# Antibody variants against holo-[acyl-carrier-protein] synthase

The starting design is an antibody Fv set against a mostly helical face of holo-[acyl-carrier-protein] synthase. All structures and binding effects here are computed rather than measured, and may be mistaken.

Target: MIVGIGIDIVELERIRSLLERSRKFPERILTPREKAQFGELPPARQAEFLAGRFAAKEAYAKALGTGIGRHLSFQDIEIVSDEHGKPSIAARRDGETVHLSISHSRDYAVAQVVIERLGPMTPADACHG

Starting design: VH: QVQLVQSGAEVKKPGASVKVSCKASGYTSTTYLTEWVRQAPRQGLEWMGEIHDILGITRLNQKFKDRVTMTRDTSTSTVYMELSSLRSEDTAVYYCARKEIEKRDFYWGQGTLVTVSS VL: DIVMTQTPLSLSVTPGQPASISCRSSQSDNELDLLSVSYWYLHKPGQPPQLLIYEDDNRTSGVPDRFSGSGSGTDFTLKISRVEAEDVGVYYCMQDFYETSTFGGGTKVEIK

Predicted structure:
Amino acid sequence: MIVGIGIDIVELERIRSLLERSRKFPERILTPREKAQFGELPPARQAEFLAGRFAAKEAYAKALGTGIGRHLSFQDIEIVSDEHGKPSIAARRDGETVHLSISHSRDYAVAQVVIERLGPMTPADACHG
Amino acid sequence: QVQLVQSGAEVKKPGASVKVSCKASGYTSTTYLTEWVRQAPRQGLEWMGEIHDILGITRLNQKFKDRVTMTRDTSTSTVYMELSSLRSEDTAVYYCARKEIEKRDFYWGQGTLVTVSS
Amino acid sequence: DIVMTQTPLSLSVTPGQPASISCRSSQSDNELDLLSVSYWYLHKPGQPPQLLIYEDDNRTSGVPDRFSGSGSGTDFTLKISRVEAEDVGVYYCMQDFYETSTFGGGTKVEIK
């Protein structure tokens, strides 16, 4: 059963401009593991990677219904690659499956998140309608 | 090491335009953001906008958006700020400042006095 | 638009005593503004502004360690642990947001 959907789109040019203004920008968005991946990329690819991770984390926060803020930070969300190289969200709640897709064009990055609850809900599940 | 040299003082009439230049010397092409900041008499600092010297992307203070144009000439390491439809309250010292993004070096021009009087 | 409130408007400080200057920005609807960074400048008459603190808490080369920056997001502070005669001038905060940057109104620091 789908319990949340979120989508986010961001212009690469805006990410490039922000990245060029502040070296704190990547540090505030990326987890230590993601920052290691970022640092290994050529400069031309860094903006694309960062924009994708930003969009993915925003989409996840939208799917949860909360947005990024006091209760959910960018550091609470980590994007990892699975065994097939597909990006996925590593930190997720018990009994939920999080689907992530990240796409980009020359000018935009887009991410979509779908949250499913699989199987019967346990008494510990906090989701109320 | 890096020096920013601005064009000289200007006296303008209301309704005219002014174009202030900011030329960097002593460096090769690296990534900079060039900002423009002004100070009117008895007033604080006011951010006018910035231009990325490689990408050409600008951010402009909304107050000036319709009257300010920022351009660059990468071949001469020069950035320009043009303010149109001048008013007496535009009388100020105009500063350019460059931020060298990777090395975190910060450079200021000497300032350009623009006087708007009838 | 984002409003920057800088307090106090002026300080008269006995030499050797600490001083503290605060800035607060209004909230923004732009999600990227959560990632803004702050700067602190000292402007002395007849000179261009001097950058003291960049990106929240980093001292510019040559700035004495009695200057420190702290805070993030909407609230940030410049502290001078022991004010000296050369510290006289007008201090400005600036916050570098996604769409724009904004200076605070300034704080005039004088020796009592």
């Amino acid at each position: 059963m789908i319990v949340g959907i979120g989508i986010d789109i961001v212009e690469l040019e805006r990410i490039r401009s922000l990245l060029e203004r502040s070296r704190k920008f990547p540090e505030r968005i990326l987890t230590p593991r993601e920052k290691a991946q970022f640092g290994e990329l050529p400069p031309a690819r860094q903006a694309e990677f960062l924009a994708g991770r930003f969009a993915a984390k925003e989409a996840y926060a939208k799917a949860l219904g909360t947005g990024i803020g006091r209760h959910l930070s960018f550091q609470d969300i980590e994007i990892v690659s699975d065994e097939h190289g597909k990006p996925s969200i590593a930190a997720r709640r018990d009994g939920e499956t999080v689907h992530l897709s990240i796409s980009h064009s020359r000018d935009y990055a887009v991410a979509q998140v779908v949250i499913e609850r699989l199987g019967p809900m346990t008494p510990a599940d906090a989701c109320h309608g | 090491q890096v020096q920013l040299v601005q064009s000289g003082a200007e006296v303008k009439k209301p309704g005219a335009s002014v174009k202030v230049s900011c030329k960097a010397s002593g460096y090769t092409s690296t990534t900079y953001l060039t900002e423009w900041v002004r100070q009117a008499p008895r007033q604080g600092l006011e951010w006018m906008g910035e231009i990325h010297d490689i990408l050409g992307i600008t951010r402009l203070n909304q107050k000036f958006k319709d009257r300010v144009t920022m351009t660059r000439d990468t071949s001469t390491s020069t950035v320009y700020m043009e303010l149109s439809s001048l008013r007496s309250e535009d009388t100020a010292v105009y500063y350019c400042a460059r931020k060298e993004i990777e090395k975190r070096d910060f450079y200021w021009g000497q300032g350009t006095l623009v006087t708007v009087s009838s | 638009d984002i409003v920057m409130t800088q307090t106090p408007l002026s300080l008269s400080v006995t030499p050797g005593q600490p001083a503290s200057i605060s800035c607060r920005s209004s909230q923004s609807d732009n999600e990227l503004d959560l990632l803004s960074v702050s700067y602190w400048y000292l402007h002395k008459p007849g000179q261009p502004p001097q950058l003291l603190i960049y990106e929240d808490d980093n001292r510019t080369s040559g700035v004495p360690d009695r200057f420190s920056g702290s805070g993030s997001g909407t609230d940030f502070t410049l502290k001078i642990s022991r004010v000296e005669a050369e510290d006289v001038g007008v201090y400005y905060c600036m916050q570098d947001f996604y769409e724009t940057s904004t200076f605070g109104g300034g704080t005039k620091v004088e020796i009592k």

Numbering is sequential along each chain. Binder residues are marked VH or VL; unmarked ones belong to the target.

VH sits against E13, E20 and R21. VL CDR1 lays leucines across a hydrophobic patch including L18, F25, I29 and F74, while carboxylates from VL CDR2 and CDR3 meet R14, R21, R23, K24 and R28.

## 1. VL D56Y

VL D56, in CDR2, forms salt bridges with K24 and R28. With tyrosine there, predicted affinity falls relative to the start. No reliable pose emerges, but losing a negative charge between two basic residues is a plausible cause.

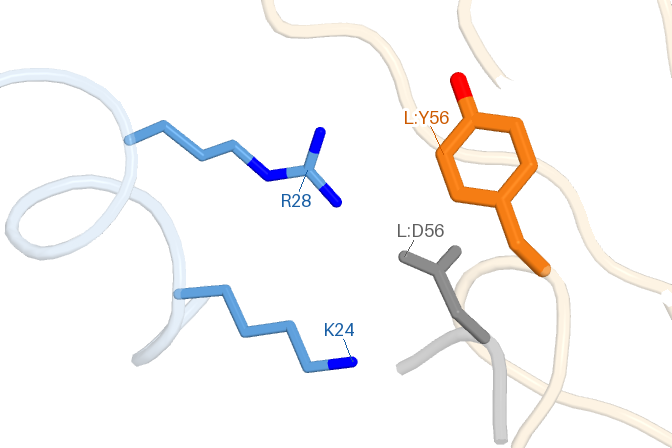
VL D56Y beside K24 and R28, with the old side chain gray, the new one orange and target residues blue. Only one of the repeated predictions is pictured each time, with dashes for its possible hydrogen bonds; the discussion ignores those that don't recur across predictions.

## 2. VL E55N

Neighboring VL E55 pairs with R23 and makes a backbone hydrogen bond with K24. Asparagine is disfavored by the calculation. The binding geometry is uncertain, though a shorter, neutral side chain could not keep the salt bridge.

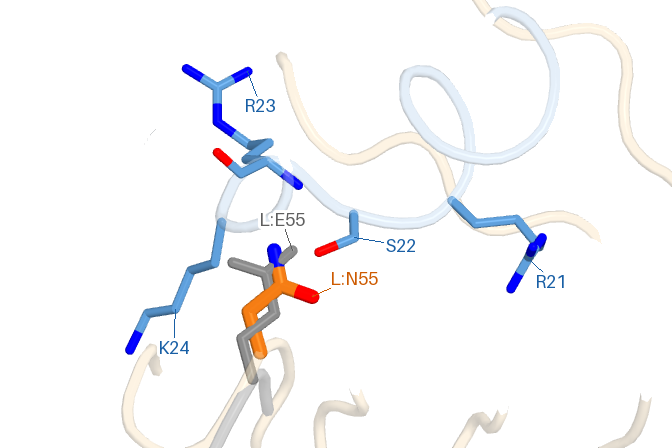
VL E55N with target residues R21, S22, R23 and K24.

## 3. VH E50A+I101H

VH E50 in CDR2 only grazes R21, as VH I101 in CDR3 does E20. The predicted effect of replacing both is negative. This mutant cannot be placed with confidence, and such marginal contacts do not explain the loss.

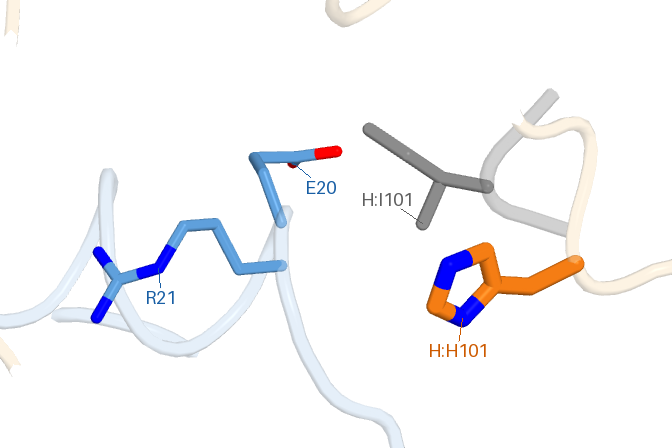
VH I101H near E20 and R21, with the mutant laid onto the earlier pose.

## 4. VL E31Y+Y98D

VL E31, in CDR1, lies against F54 and E58, its charge close to acidic D8 and E58. VL Y98, in CDR3, hydrogen-bonds to R14 and touches L18. Predicted affinity rises, making this the best design so far, and both changes carry forward.

VL Y31 contacts F54, E58, I68 and F74, while VL D98 takes over the R14 salt bridge from VL E99. Reduced repulsion, broader packing or the new charge pairing could each contribute; the two changes cannot be separated.

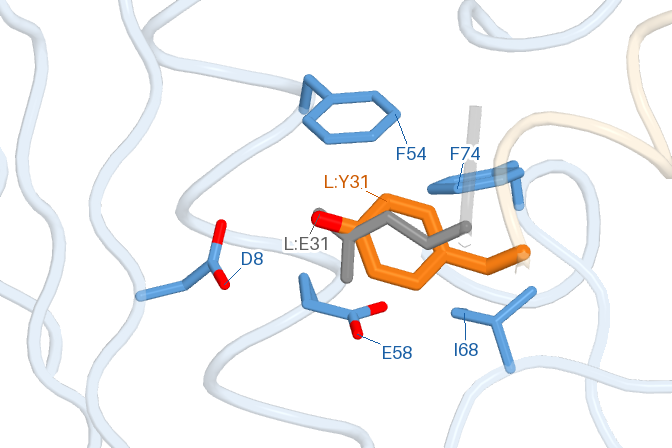
VL E31Y among D8, F54, E58, I68 and F74.

## 5. VH I57R

VH I57, in CDR2, touches E13 in the starting design but has no consistent partner in the best design so far. Arginine is strongly favored by the calculation and is kept. It lies along E13 and S17 and forms salt bridges with E13 and E20, although VH H52 loses a hydrogen bond to E20. A long, positive side chain probably suits these two glutamates on one helix face.

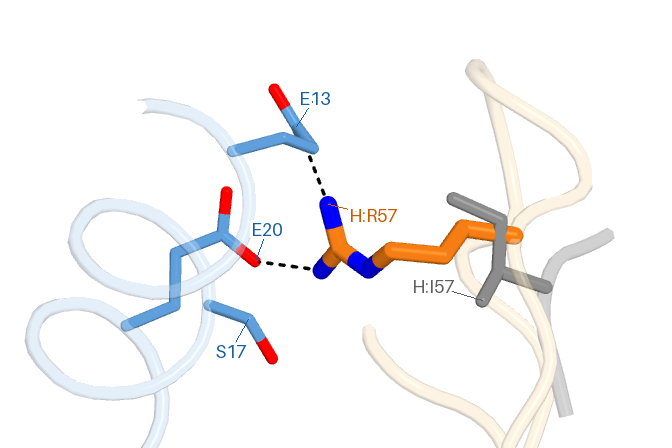
VH I57R with E13, S17 and E20.

## 6. VH L33D

VH L33, in CDR1, rests against R21. Substituting aspartate makes predicted affinity fall sharply. Despite its complementary charge, it hardly reaches R21, and VH contacts with S17, E20 and R23 disappear. Nonpolar packing against the arginine seems to be what this position supplies.

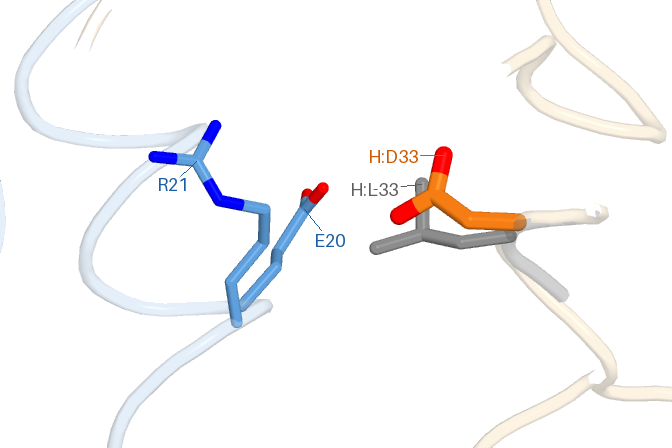
VH L33D beside E20 and R21.

## 7. VH H52A

VH H52, in CDR2, now makes only glancing contact with E20. The alanine mutant underperforms badly in silico and yields no dependable pose. That contact cannot explain so large an effect; perhaps the ring supports the loop carrying VH R57.

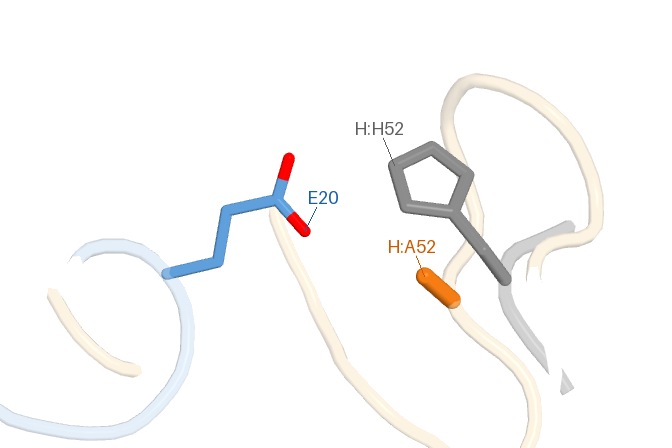
VH H52A near E20.

## 8. VH L55K

In the same loop, VH L55 just brushes E13. Lysine has a positive predicted effect and joins the best design so far. It forms salt bridges with E13 and E20, which apparently outweigh its proximity to positive R16. VL CDR1 also gains contacts with L18, R28 and I29, so the benefit may not be wholly local.

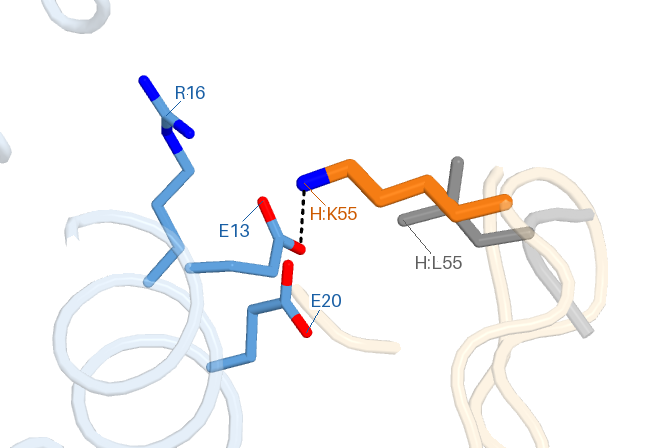
VH L55K with E13, R16 and E20.

## 9. VL N30E+Y31E

VL N30 hydrogen-bonds to the I68 backbone and touches G69. VL Y31 now hydrogen-bonds to E58 and lies against I68 and F74. With two glutamates, predicted affinity is essentially unchanged, and neither is kept.

VL E30 contacts G69 and hydrogen-bonds to the R70 backbone. VL E31 still touches I68 and F74 but faces the like charge of E58. The changes may offset each other, or the tyrosine may contribute little.

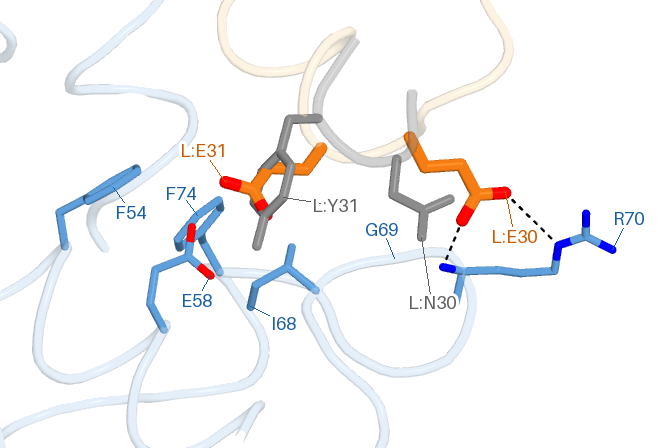
VL N30E+Y31E with F54, E58, I68, G69, R70 and F74.

## 10. VL V37D

VL V37, in CDR1, sits against K24. Aspartate is disfavored by the calculation. It gains a hydrogen bond to S22 and a salt bridge with R28, but VL D33 and VL L34 lose their own contacts with R28, and the latter also leaves I29. The new pairing may come at the expense of the loop's fit.

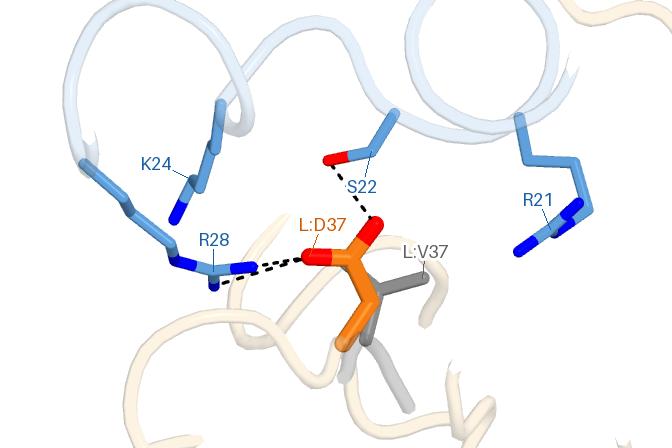
VL V37D among R21, S22, K24 and R28.

## 11. VL Y31F+L35P

VL Y31 engages E58, I68 and F74, while VL L35 covers L18 and F25. Predicted affinity falls when both change. Phenylalanine, lacking the hydroxyl, only skims T66, G67 and I68, and proline meets R28 and F74. Proline's constrained backbone may reshape the loop, though either change could be responsible.

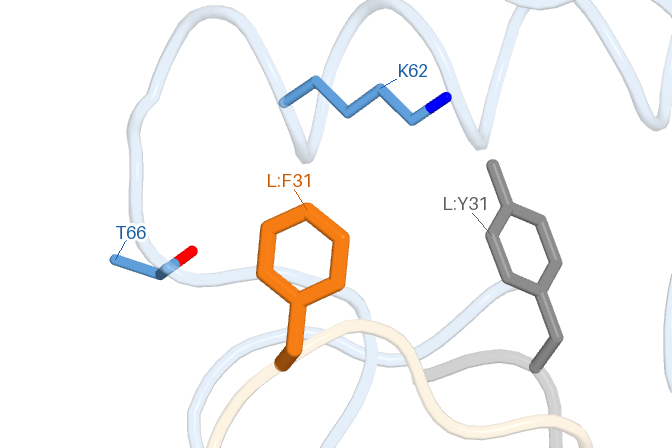
VL Y31F near K62 and T66, with the earlier binder laid onto the new pose.

## 12. VL D56R+D98S

VL D56 pairs with R28 and touches K24; VL D98 pairs with R14. The predicted effect of this mutant is strongly negative. VL R56 brings positive charge against R28, VL S98 scarcely reaches R14, and the pose shifts, with VH K55 losing its bridge to E13. Removing two charge pairs while adding repulsion is the likely cause.

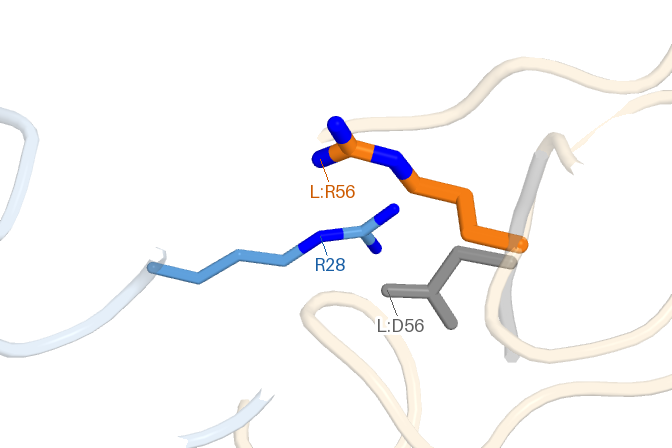
VL D56R beside R28, with the earlier binder laid onto the new pose.

## 13. VH K55D+R104T

VH K55 bridges E13 and E20. VH R104, in CDR3, hydrogen-bonds to the E20 backbone and lies against R23 despite their like charges. Predicted affinity falls steeply. Aspartate now puts negative charge near E13, and threonine makes little contact with R23. Both charge reversal and lost reach could matter.

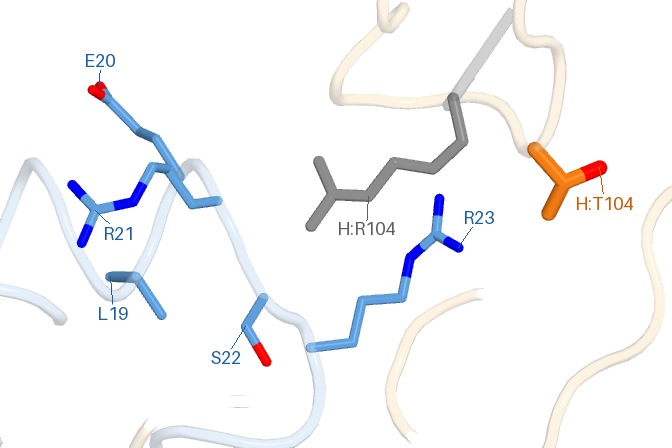
VH R104T with the target segment from L19 to R23.

## 14. VH L33E+R57L

VH L33 contacts R21, and VH R57 spans E13, S17 and E20. In silico, the mutant underperforms by a wide margin. Leucine touches E13 without any salt bridge, while glutamate ends up near acidic E20. Mutants 5 and 6 suggest that both changes cost something.

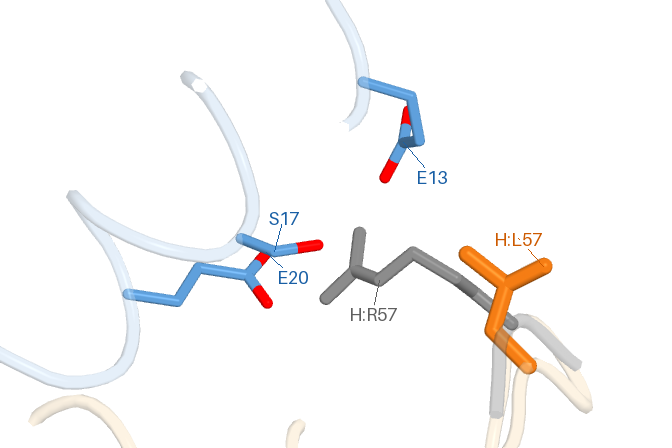
VH R57L beside E13, S17 and E20.

## 15. VH H52R+R59Q

In CDR2, VH H52 lightly touches E20, and VH R59 leans on the like-charged R21. The pair of changes is heavily disfavored by the calculation. Without a trustworthy pose the cause remains open, though the result fits a structural role for the histidine, as in mutant 7.

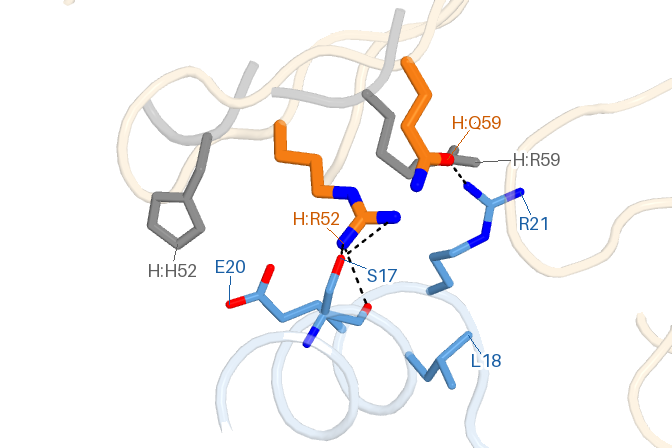
VH H52R+R59Q with S17, L18, E20 and R21.

## What the target wants from a binder

The best design overall is mutant 8, carrying VH L55K+I57R and VL E31Y+Y98D. It far outperforms the start in silico, and its interface is modeled with confidence.

Final design: VH: QVQLVQSGAEVKKPGASVKVSCKASGYTSTTYLTEWVRQAPRQGLEWMGEIHDIKGRTRLNQKFKDRVTMTRDTSTSTVYMELSSLRSEDTAVYYCARKEIEKRDFYWGQGTLVTVSS VL: DIVMTQTPLSLSVTPGQPASISCRSSQSDNYLDLLSVSYWYLHKPGQPPQLLIYEDDNRTSGVPDRFSGSGSGTDFTLKISRVEAEDVGVYYCMQDFDETSTFGGGTKVEIK

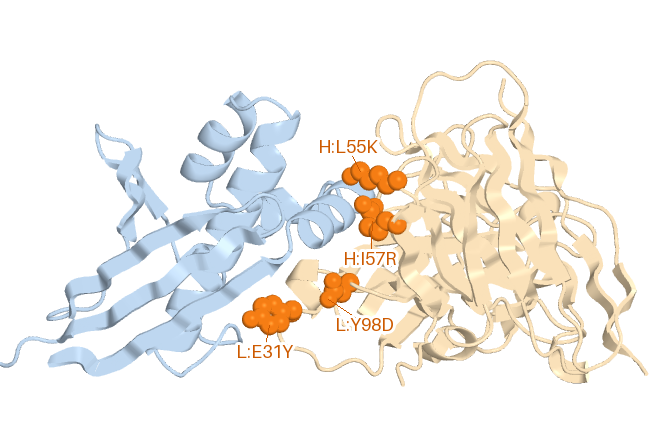
The final complex, with the target pale blue, the binder pale orange and side chains that differ from the start as orange spheres.

The predictions favor long, positive side chains at VH 55 and VH 57, facing E13 and E20; each is supported by a single change. Opposite R23, K24 and R28, they favor carboxylates at VL 55 and VL 56. Aspartate at VL 98 appears to suit R14, although it is only tested alongside other changes.

Nonpolar packing is favored at VH L33 against R21 and VL V37 against K24, and probably at VL L35 against L18 and F25. Tyrosine fits at VL 31, but its individual value is unresolved. VH H52 is best retained despite its sparse contact.

The calculations argue against removing the salt-bridging charges or reversing them, and against swapping a packing residue for a carboxylate merely because an arginine or lysine lies nearby.